A helical minibinder against a bacterial Roadblock/LC7 domain-containing protein

We start with a 90-residue minibinder that rests its second and third helices against a bacterial Roadblock/LC7 domain-containing protein. Every structure and outcome here is a computer's prediction, and none is a laboratory measurement.

The target: MAVVTKVEQMNGVLRNLSHSSADIIGSAILTSDGFVVASMLPAELNEEMISAMAATLLGAGEQIANEVVKSSLEQAFVKAKEGYVFVNAITEHEVLLILTTSRVKLGLIFMEARKRSEELLKVL

The starting binder: MSRRERRRIRRRYRRVLRQLLPRLERLAREANQVTPGDKRFFHLLLGNMIRVARRVLREPDVDIFARKAESLDRQVDAVAEYLQEKIDAA

The two are predicted to dock like this:
């Protein structure tokens, strides 16, 4: 195929992200309101529930950032006993969600989120 | 797409969203049947979904509006199913 759709390009970026570490369980590109743009989440996970929950986290985080720091949210994450959920801004309207094991190196995820966000800006 | 078609799509999905709001409120009341920890979760989630629904009603691009309305409808279905599982387990 000579022409690749935006969705196919975004899926390629998510695939490259998955290949960077075995500790990355899945990833997705969402709007800040929690609507799925592209997804590579495990099939057993409820994508609709995860996106709605991510929007709730983003809403609270954005309010704190705006009211307390007077600036835009760049990143939020939840550290749980068995893993992490990262939500990283790509644009004002799109975010990168990354689900990982607890064994992941935080420096790797921050580097990958920045790298993949730069790649996604070229597509978006 | 004609202006008439855009208005027809707008009316259809505005109706969908307006039906979702009382459904979300009903789900929030049903969440009172679960454990206190789960109740807090559902109230936060459903509250945010109500805010999102109201924002979608203001989306000016009719194609984006329709896609968001359809996605939100699916999200409400997923939340309702999950809530019912928690109610049944309580």
């Amino acid at each position: 195929m000579a022409v690749v759709t935006k969705v196919e390009q975004m899926n390629g970026v998510l695939r490259n992200l998955s290949h960077s570490s075995a500790d990355i369980i899945g990833s997705a590109i969402l709007t800040s309101d929690g609507f799925v743009v592209a997804s590579m989440l495990p099939a057993e996970l409820n994508e609709e529930m995860i996106s709605a929950m991510a929007a709730t986290l983003l809403g609270a985080g954005e309010q704190i950032a705006n009211e307390v720091v007077k600036s835009s949210l760049e990143q939020a994450f939840v550290k749980a006993k068995e893993g992490y959920v990262f939500v990283n801004a790509i644009t004002e309207h799109e975010v990168l969600l990354i689900l990982t094991t607890s064994r992941v190196k935080l420096g790797l995820i921050f580097m990958e989120a920045r790298k993949r966000s730069e790649e996604l800006l070229k597509v978006l | 797409m004609s202006r008439r078609e855009r208005r027809r799509i707008r009316r259809r999905y505005r109706r969908v969203l307006r039906q979702l709001l009382p459904r979300l409120e009903r789900l929030a009341r049903e969440a009172n049947q679960v454990t206190p920890g789960d109740k807090r979760f559902f109230h936060l989630l459903l509250g945010n979904m109500i805010r999102v629904a109201r924002r979608v009603l203001r989306e000016p691009d009719v194609d984006i509006f329709a896609r968001k309305a359809e996605s939100l409808d699916r999200q409400v279905d997923a939340v309702a199913e999950y809530l019912q599982e928690k109610i049944d387990a309580a």

From the binder's second helix, Phe41, Leu45 and Asn48 cover the target's helical residues Ala52, Met53 and Thr56, while Val52, Arg55 and Val56 meet a target loop at Asp33 and Phe35. From the third helix, Lys68 and Ser71 also touch the target's Phe35, Arg74 pairs with its Glu48, and Gln75 hydrogen-bonds to its Gly34 backbone and Ser51. The binder's Ala78, Val79 and Tyr82 surround the target's Met49. Each step makes one or more swaps in the best binder so far, the incumbent.

Step 1. Leucine 45 to aspartate with tyrosine 82 to valine, versus the incumbent: the predicted advantage goes to the incumbent. Leu45 lies against the target's Ala52 and Met53, and Tyr82 against its Met49, but the variant cannot be placed reliably. Burying a charge on that greasy patch is a plausible cost, though the swaps are not separated.

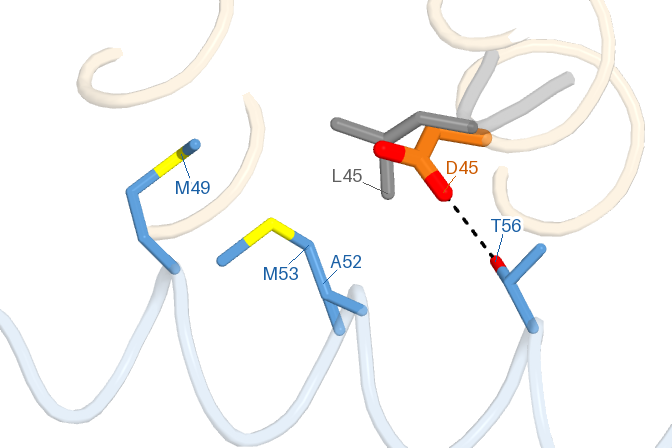
Leucine 45 to aspartate beside the target's Met49, Ala52, Met53 and Thr56, with the old side chain gray, the new one orange and target residues blue. Only one of the repeated predictions is pictured each time, with dashes for its possible hydrogen bonds; the text goes by what most predictions agree on, which may be fewer bonds.

Step 2. So, arginine 55 to histidine with alanine 78 to serine: variant and incumbent are predicted to bind about the same. Small Ser78 still touches the target's Met49. His55 loses the salt bridge to the target's Asp33, but the binder's Lys68 picks one up, which may compensate.

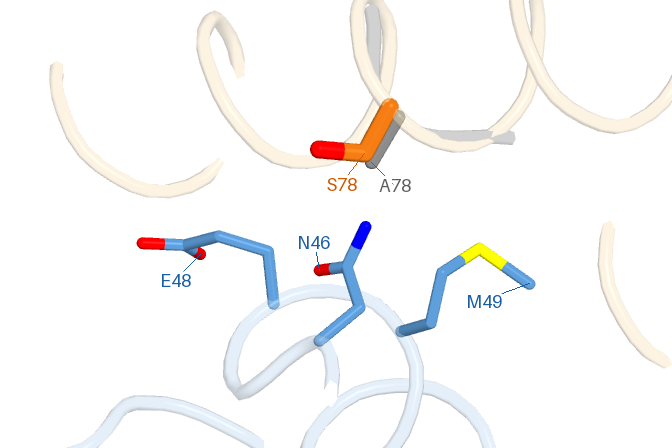
Alanine 78 to serine, with the target's Asn46, Glu48 and Met49.

Step 3. With valine 79 to tyrosine, the modelled complex holds less tightly than the incumbent's. Val79 sits against the target's Met49, and with tyrosine there the binder's position becomes uncertain. The likely reading is that a large ring does not fit this space.

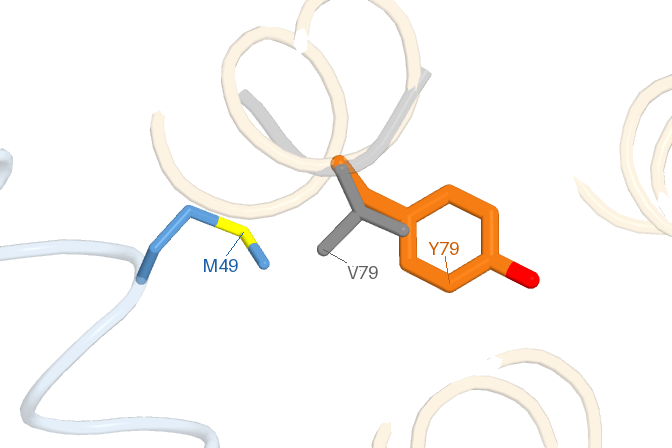
Valine 79 to tyrosine, next to the target's Met49.

Step 4. With leucine 45 to methionine, asparagine 48 to isoleucine, leucine 72 to glutamine and arginine 74 to threonine, predicted affinity falls sharply. The original residues meet the target at Ala52 and Met53, at Thr56, faintly at Phe35, and at Glu48, respectively. No dependable arrangement emerges. Threonine cannot keep arginine's salt bridge, but any of these swaps could contribute.

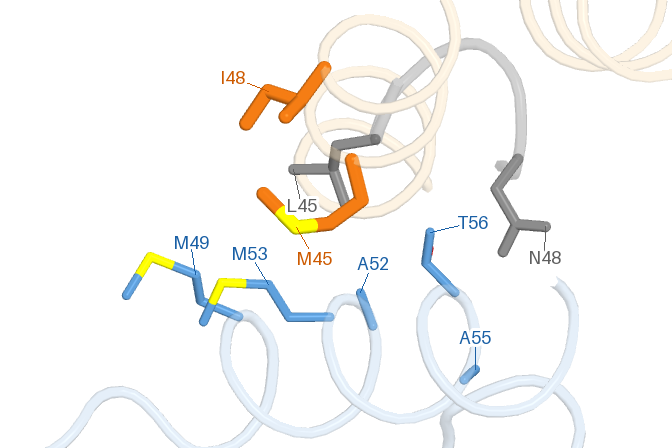
Leucine 45 to methionine and asparagine 48 to isoleucine, facing the target's Ala52, Met53 and Thr56.

Step 5. The change is leucine 45 to phenylalanine, with valine 56, glutamine 75 and alanine 78 each to arginine, and the predicted hold is much looser. Long, charged side chains replace those meeting the target's Phe35, Gly34, Ser51 and Met49, while a ring arrives over its Ala52 and Met53. The model cannot settle on a docking, perhaps because of crowding and buried charge together.

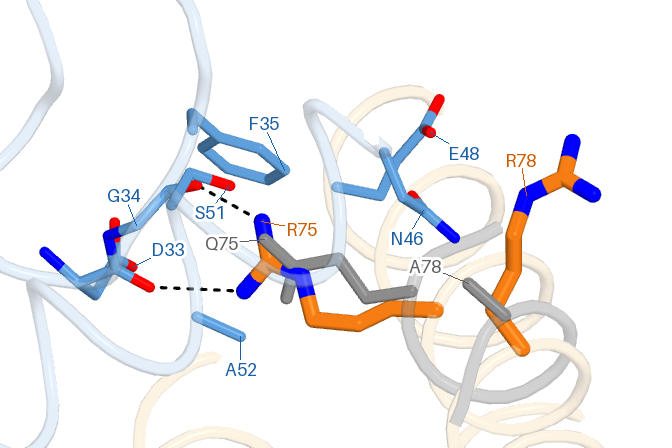
Glutamine 75 and alanine 78 to arginine, near the target's Gly34, Phe35, Glu48 and Ser51.

Step 6. With leucine 45 to arginine and valine 52 to phenylalanine, predicted binding weakens greatly. Leu45 covers the target's Ala52 and Met53, and Val52 fits against its Asp33 and Phe35; the variant has no trustworthy placement. Charge at the first site, bulk at the second, or both could be responsible.

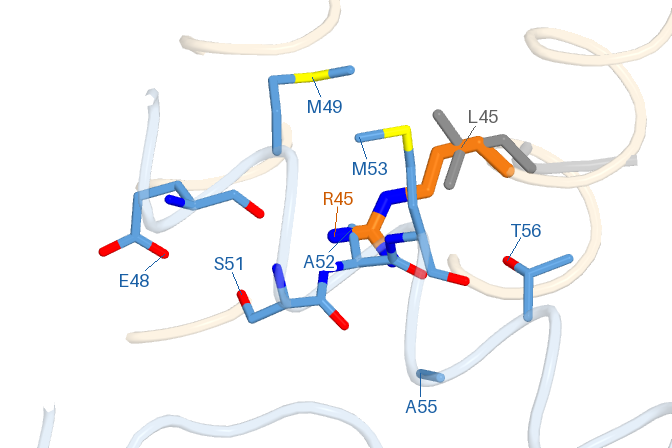
Leucine 45 to arginine, overlaid on the earlier design's pose, with the target's Met49, Ala52 and Met53.

Step 7. Asparagine 32 to aspartate with leucine 57 to isoleucine, versus the incumbent: roughly a tie in predicted binding. Neither position keeps a lasting contact with the target, before or after, which fits the lack of effect.

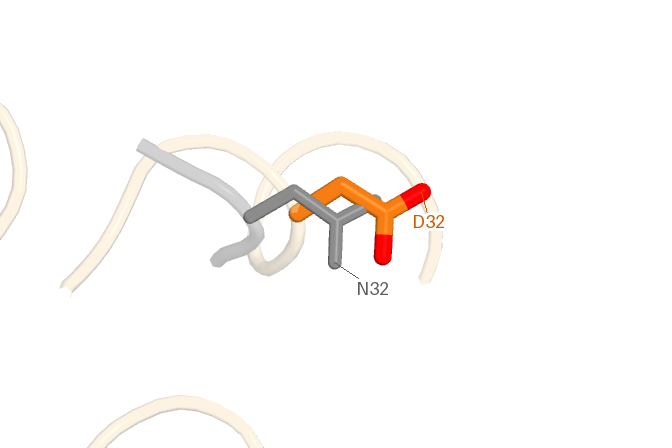
Asparagine 32 to aspartate, with no target residue near enough to draw.

Step 8. So, tyrosine 82 to tryptophan: the two designs are expected to bind about equally. The larger ring keeps the target's Met49 and also reaches its Met53. Meanwhile the binder's Leu45 lets go of that Met53, and Val79 of that Met49, so the extra bulk seems only to redistribute contact.

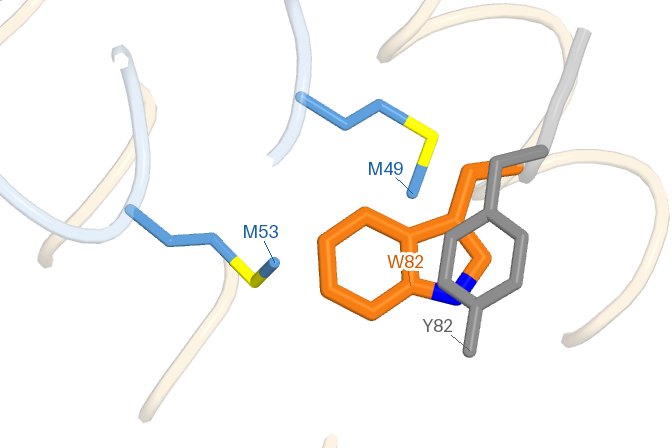
Tyrosine 82 to tryptophan, with the target's Met49 and Met53.

Step 9. The complex with leucine 72 to tryptophan is predicted to be less tight than the incumbent's. Leu72 only grazes the target's Phe35, yet tryptophan leaves the docking in doubt. A light contact need not mean spare room, and this position may depend on leucine's particular shape.

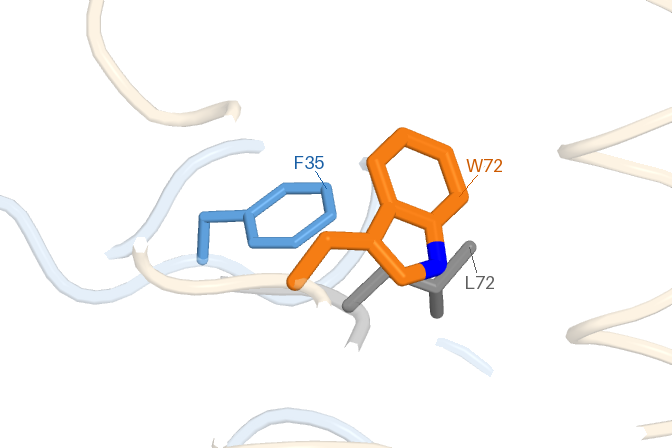
Leucine 72 to tryptophan, beside the target's Phe35.

Step 10. With phenylalanine 41 to valine, arginine 55 to lysine, lysine 68 to tyrosine and glutamine 75 to histidine, computed affinity drops steeply. The original residues engage the target's Met53, Asp33, Phe35, and Gly34 and Ser51, respectively, and the variant finds no convincing seat. Valine has less reach than phenylalanine, and histidine may miss glutamine's hydrogen bonds, but we cannot divide the blame.

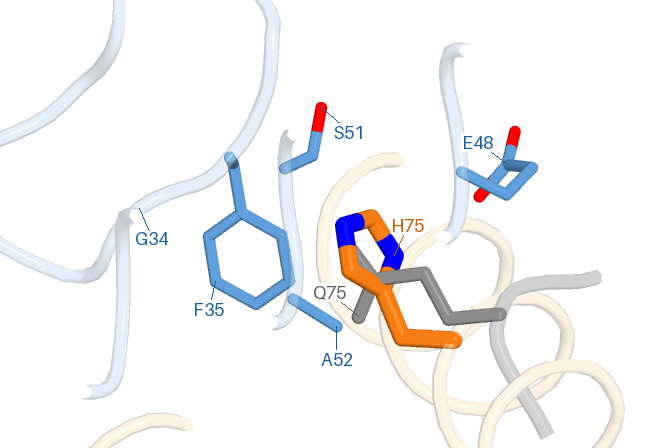
Glutamine 75 to histidine, among the target's Gly34, Phe35, Glu48, Ser51 and Ala52.

Step 11. The change is lysine 68 to asparagine, and the modelled hold is tighter. Asn68 still touches the target's Phe35, and the binder's Gln75 now reaches that ring too. A short, neutral side chain may settle beside it more easily than a long, charged one. This variant becomes the incumbent.

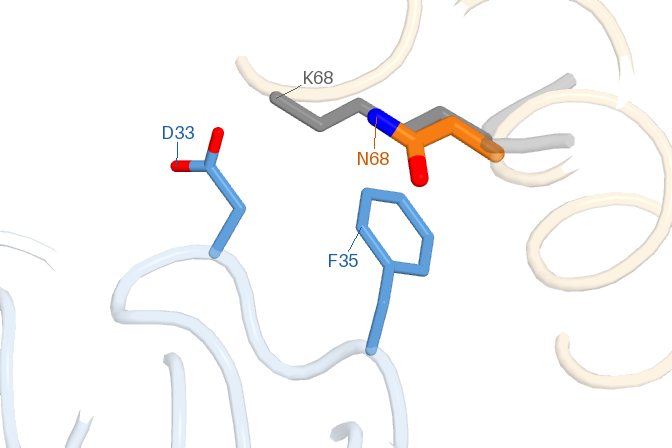
Lysine 68 to asparagine, with the target's Asp33 and Phe35.

Step 12. With arginine 29 to alanine and tyrosine 82 to asparagine, predicted binding improves. Position 29 stays clear of the target, Asn82 retains contact with the target's Met49, and the binder's Gln75 slips off the target's Phe35. These contacts do not explain the gain, though they suggest that position 82 needs no ring. Both swaps carry forward.

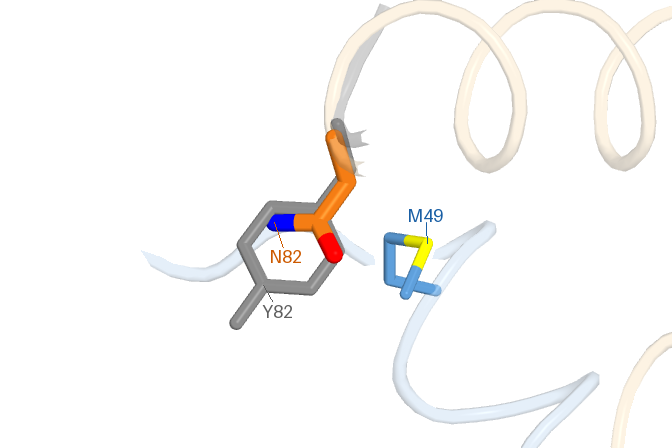
Tyrosine 82 to asparagine, against the target's Met49.

Step 13. Glutamine 19 to arginine, alanine 29 to arginine, arginine 67 to glutamate and asparagine 82 to serine, versus the incumbent: the incumbent has the predicted advantage. Ser82 still meets the target's Met49, and the other positions stay out of the interface, so the contacts offer no explanation.

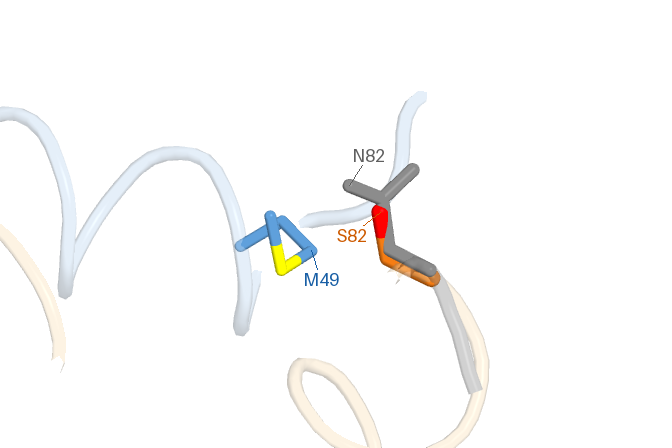
Asparagine 82 to serine, near the target's Met49.

Step 14. So, leucine 57 to alanine: predicted binding is about the same as the incumbent's. Neither side chain engages the target. The binder's Gln75 regains the target's Phe35, which suggests that this contact alone decides little. The swap is not kept.

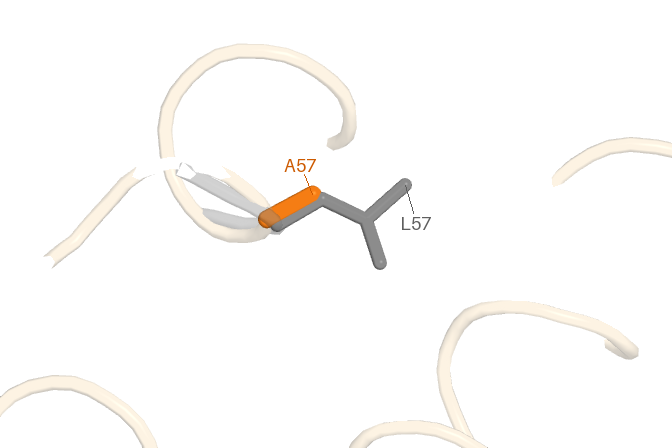
Leucine 57 to alanine, with no target residue within drawing range.

Step 15. The complex with arginine 3 to proline and glycine 37 to lysine is modelled as about as tight as the incumbent's. Neither position has a persistent target contact in either form. Proline can break a helix, but so near the chain's start it probably has little to disrupt.

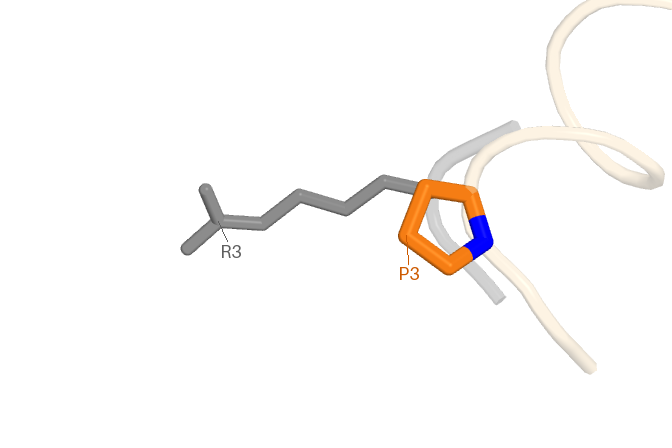
Arginine 3 to proline, too far from the target for any of its residues to appear.

Step 16. With leucine 45 to valine, arginine 55 to lysine, asparagine 68 to valine and valine 79 to methionine, expected affinity falls a long way. The old side chains meet the target's Ala52 and Met53, Asp33, Phe35 and Met49, in that order, and the new ones yield no reliable complex. Most of these swaps look conservative, but together they may spoil a fit that depends on length and branching.

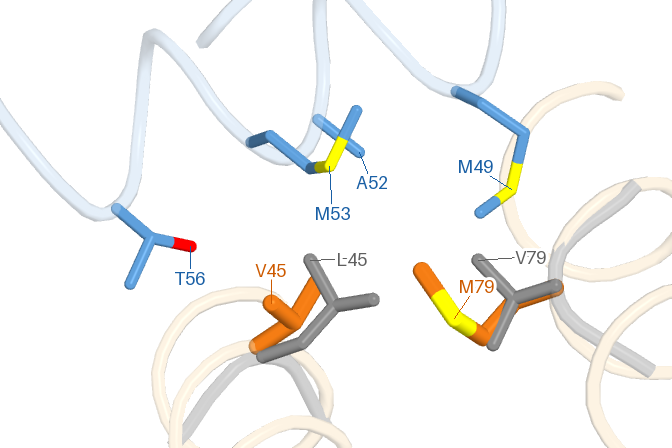
Leucine 45 to valine and valine 79 to methionine, with the target's Met49, Ala52 and Met53.

Step 17. The change is proline 22 to alanine, glutamate 25 to arginine, arginine 51 to glycine and leucine 57 to alanine, and the predicted hold is tighter. Of these, only the incumbent's Arg51 engages the target, through a salt bridge to Asp33 that glycine gives up. The binder's Gln75 returns to the target's Phe35, as it did with Ala57 alone, for no gain then. Removing a proline might steady the first helix, but the contacts leave the cause open. All four swaps join the incumbent.

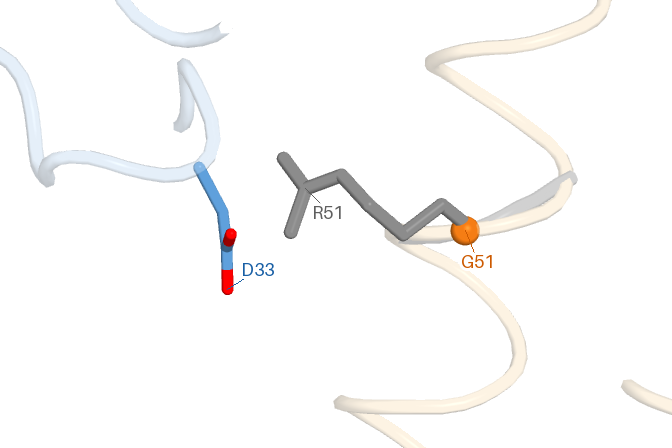
Arginine 51 to glycine, with the target's Asp33.

Step 18. With leucine 44 to methionine, serine 71 to arginine, leucine 72 to glutamine and glutamine 75 to proline, computed binding weakens severely. Leu44 brushes the target's Thr56, while Ser71, Leu72 and Gln75 all border its Phe35; the variant's placement is unresolved. Proline cannot make glutamine's hydrogen bonds to the target's Gly34 and Ser51 and may kink the helix, making it a suspect, though not an isolated one.

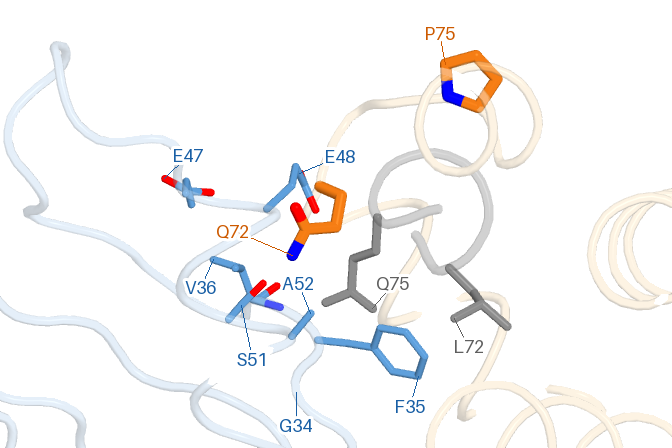
Glutamine 75 to proline and leucine 72 to glutamine, overlaid on the earlier design's pose, with the target's Gly34, Phe35, Glu48 and Ser51.

Step 19. Leucine 72 to isoleucine, versus the incumbent: the predicted advantage stays with the incumbent. Ile72 still touches the target's Phe35, but the binder's Gln75 loses that ring. The two side chains are the same size, so, as with tryptophan, shape seems to matter here.

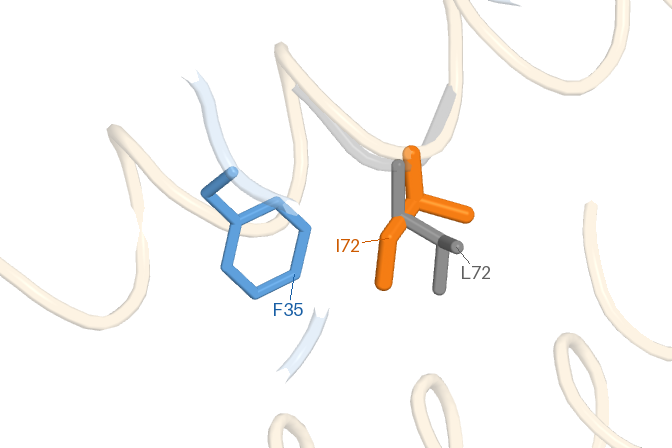
Leucine 72 to isoleucine, next to the target's Phe35.

The best design overall is the one from step 17, with a confidently modelled interface and far better predicted binding than the start. It carries Ala22, Arg25, Ala29, Gly51, Ala57, Asn68 and Asn82.

Its sequence: MSRRERRRIRRRYRRVLRQLLARLRRLAAEANQVTPGDKRFFHLLLGNMIGVARRVAREPDVDIFARNAESLDRQVDAVAENLQEKIDAA

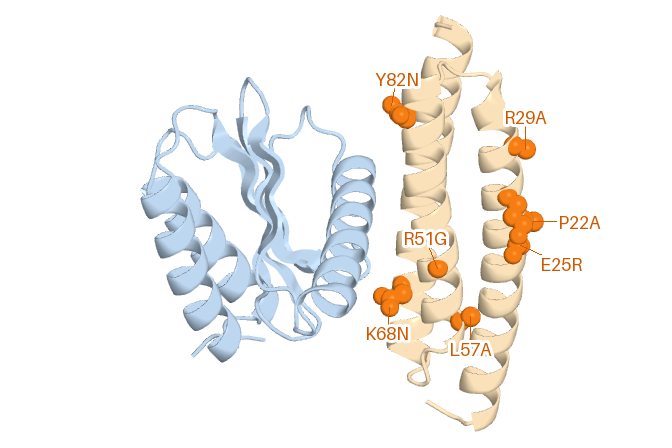
The final complex, with the target pale blue, the binder pale orange and the side chains that differ from the start as orange spheres.

What does this target want? The predictions favor a close, mostly nonpolar fit over its Met49, Ala52 and Met53, supplied by the binder's Phe41, Leu45, a small residue at 78 and compact Val79, with Asn48 against the target's Thr56. Binder position 82 can do with asparagine, and tryptophan adds nothing over tyrosine. Around the target's Phe35, they favor modest side chains: the binder's Val52, Val56, Ser71, leucine specifically at 72, and asparagine over lysine at 68.

For polar contacts, the favored design keeps Gln75 bonded to the target's Gly34 backbone and Ser51, Arg74 paired with its Glu48, and Arg55 with its Asp33, although that last pairing appears replaceable. The case for Leu45 and Gln75 rests on combined swaps, but every variant altering either is predicted to bind worse. Above all, the predictions argue against large rings at binder positions 72 and 79 and, more tentatively, against charge on the nonpolar patch or proline within a binding helix.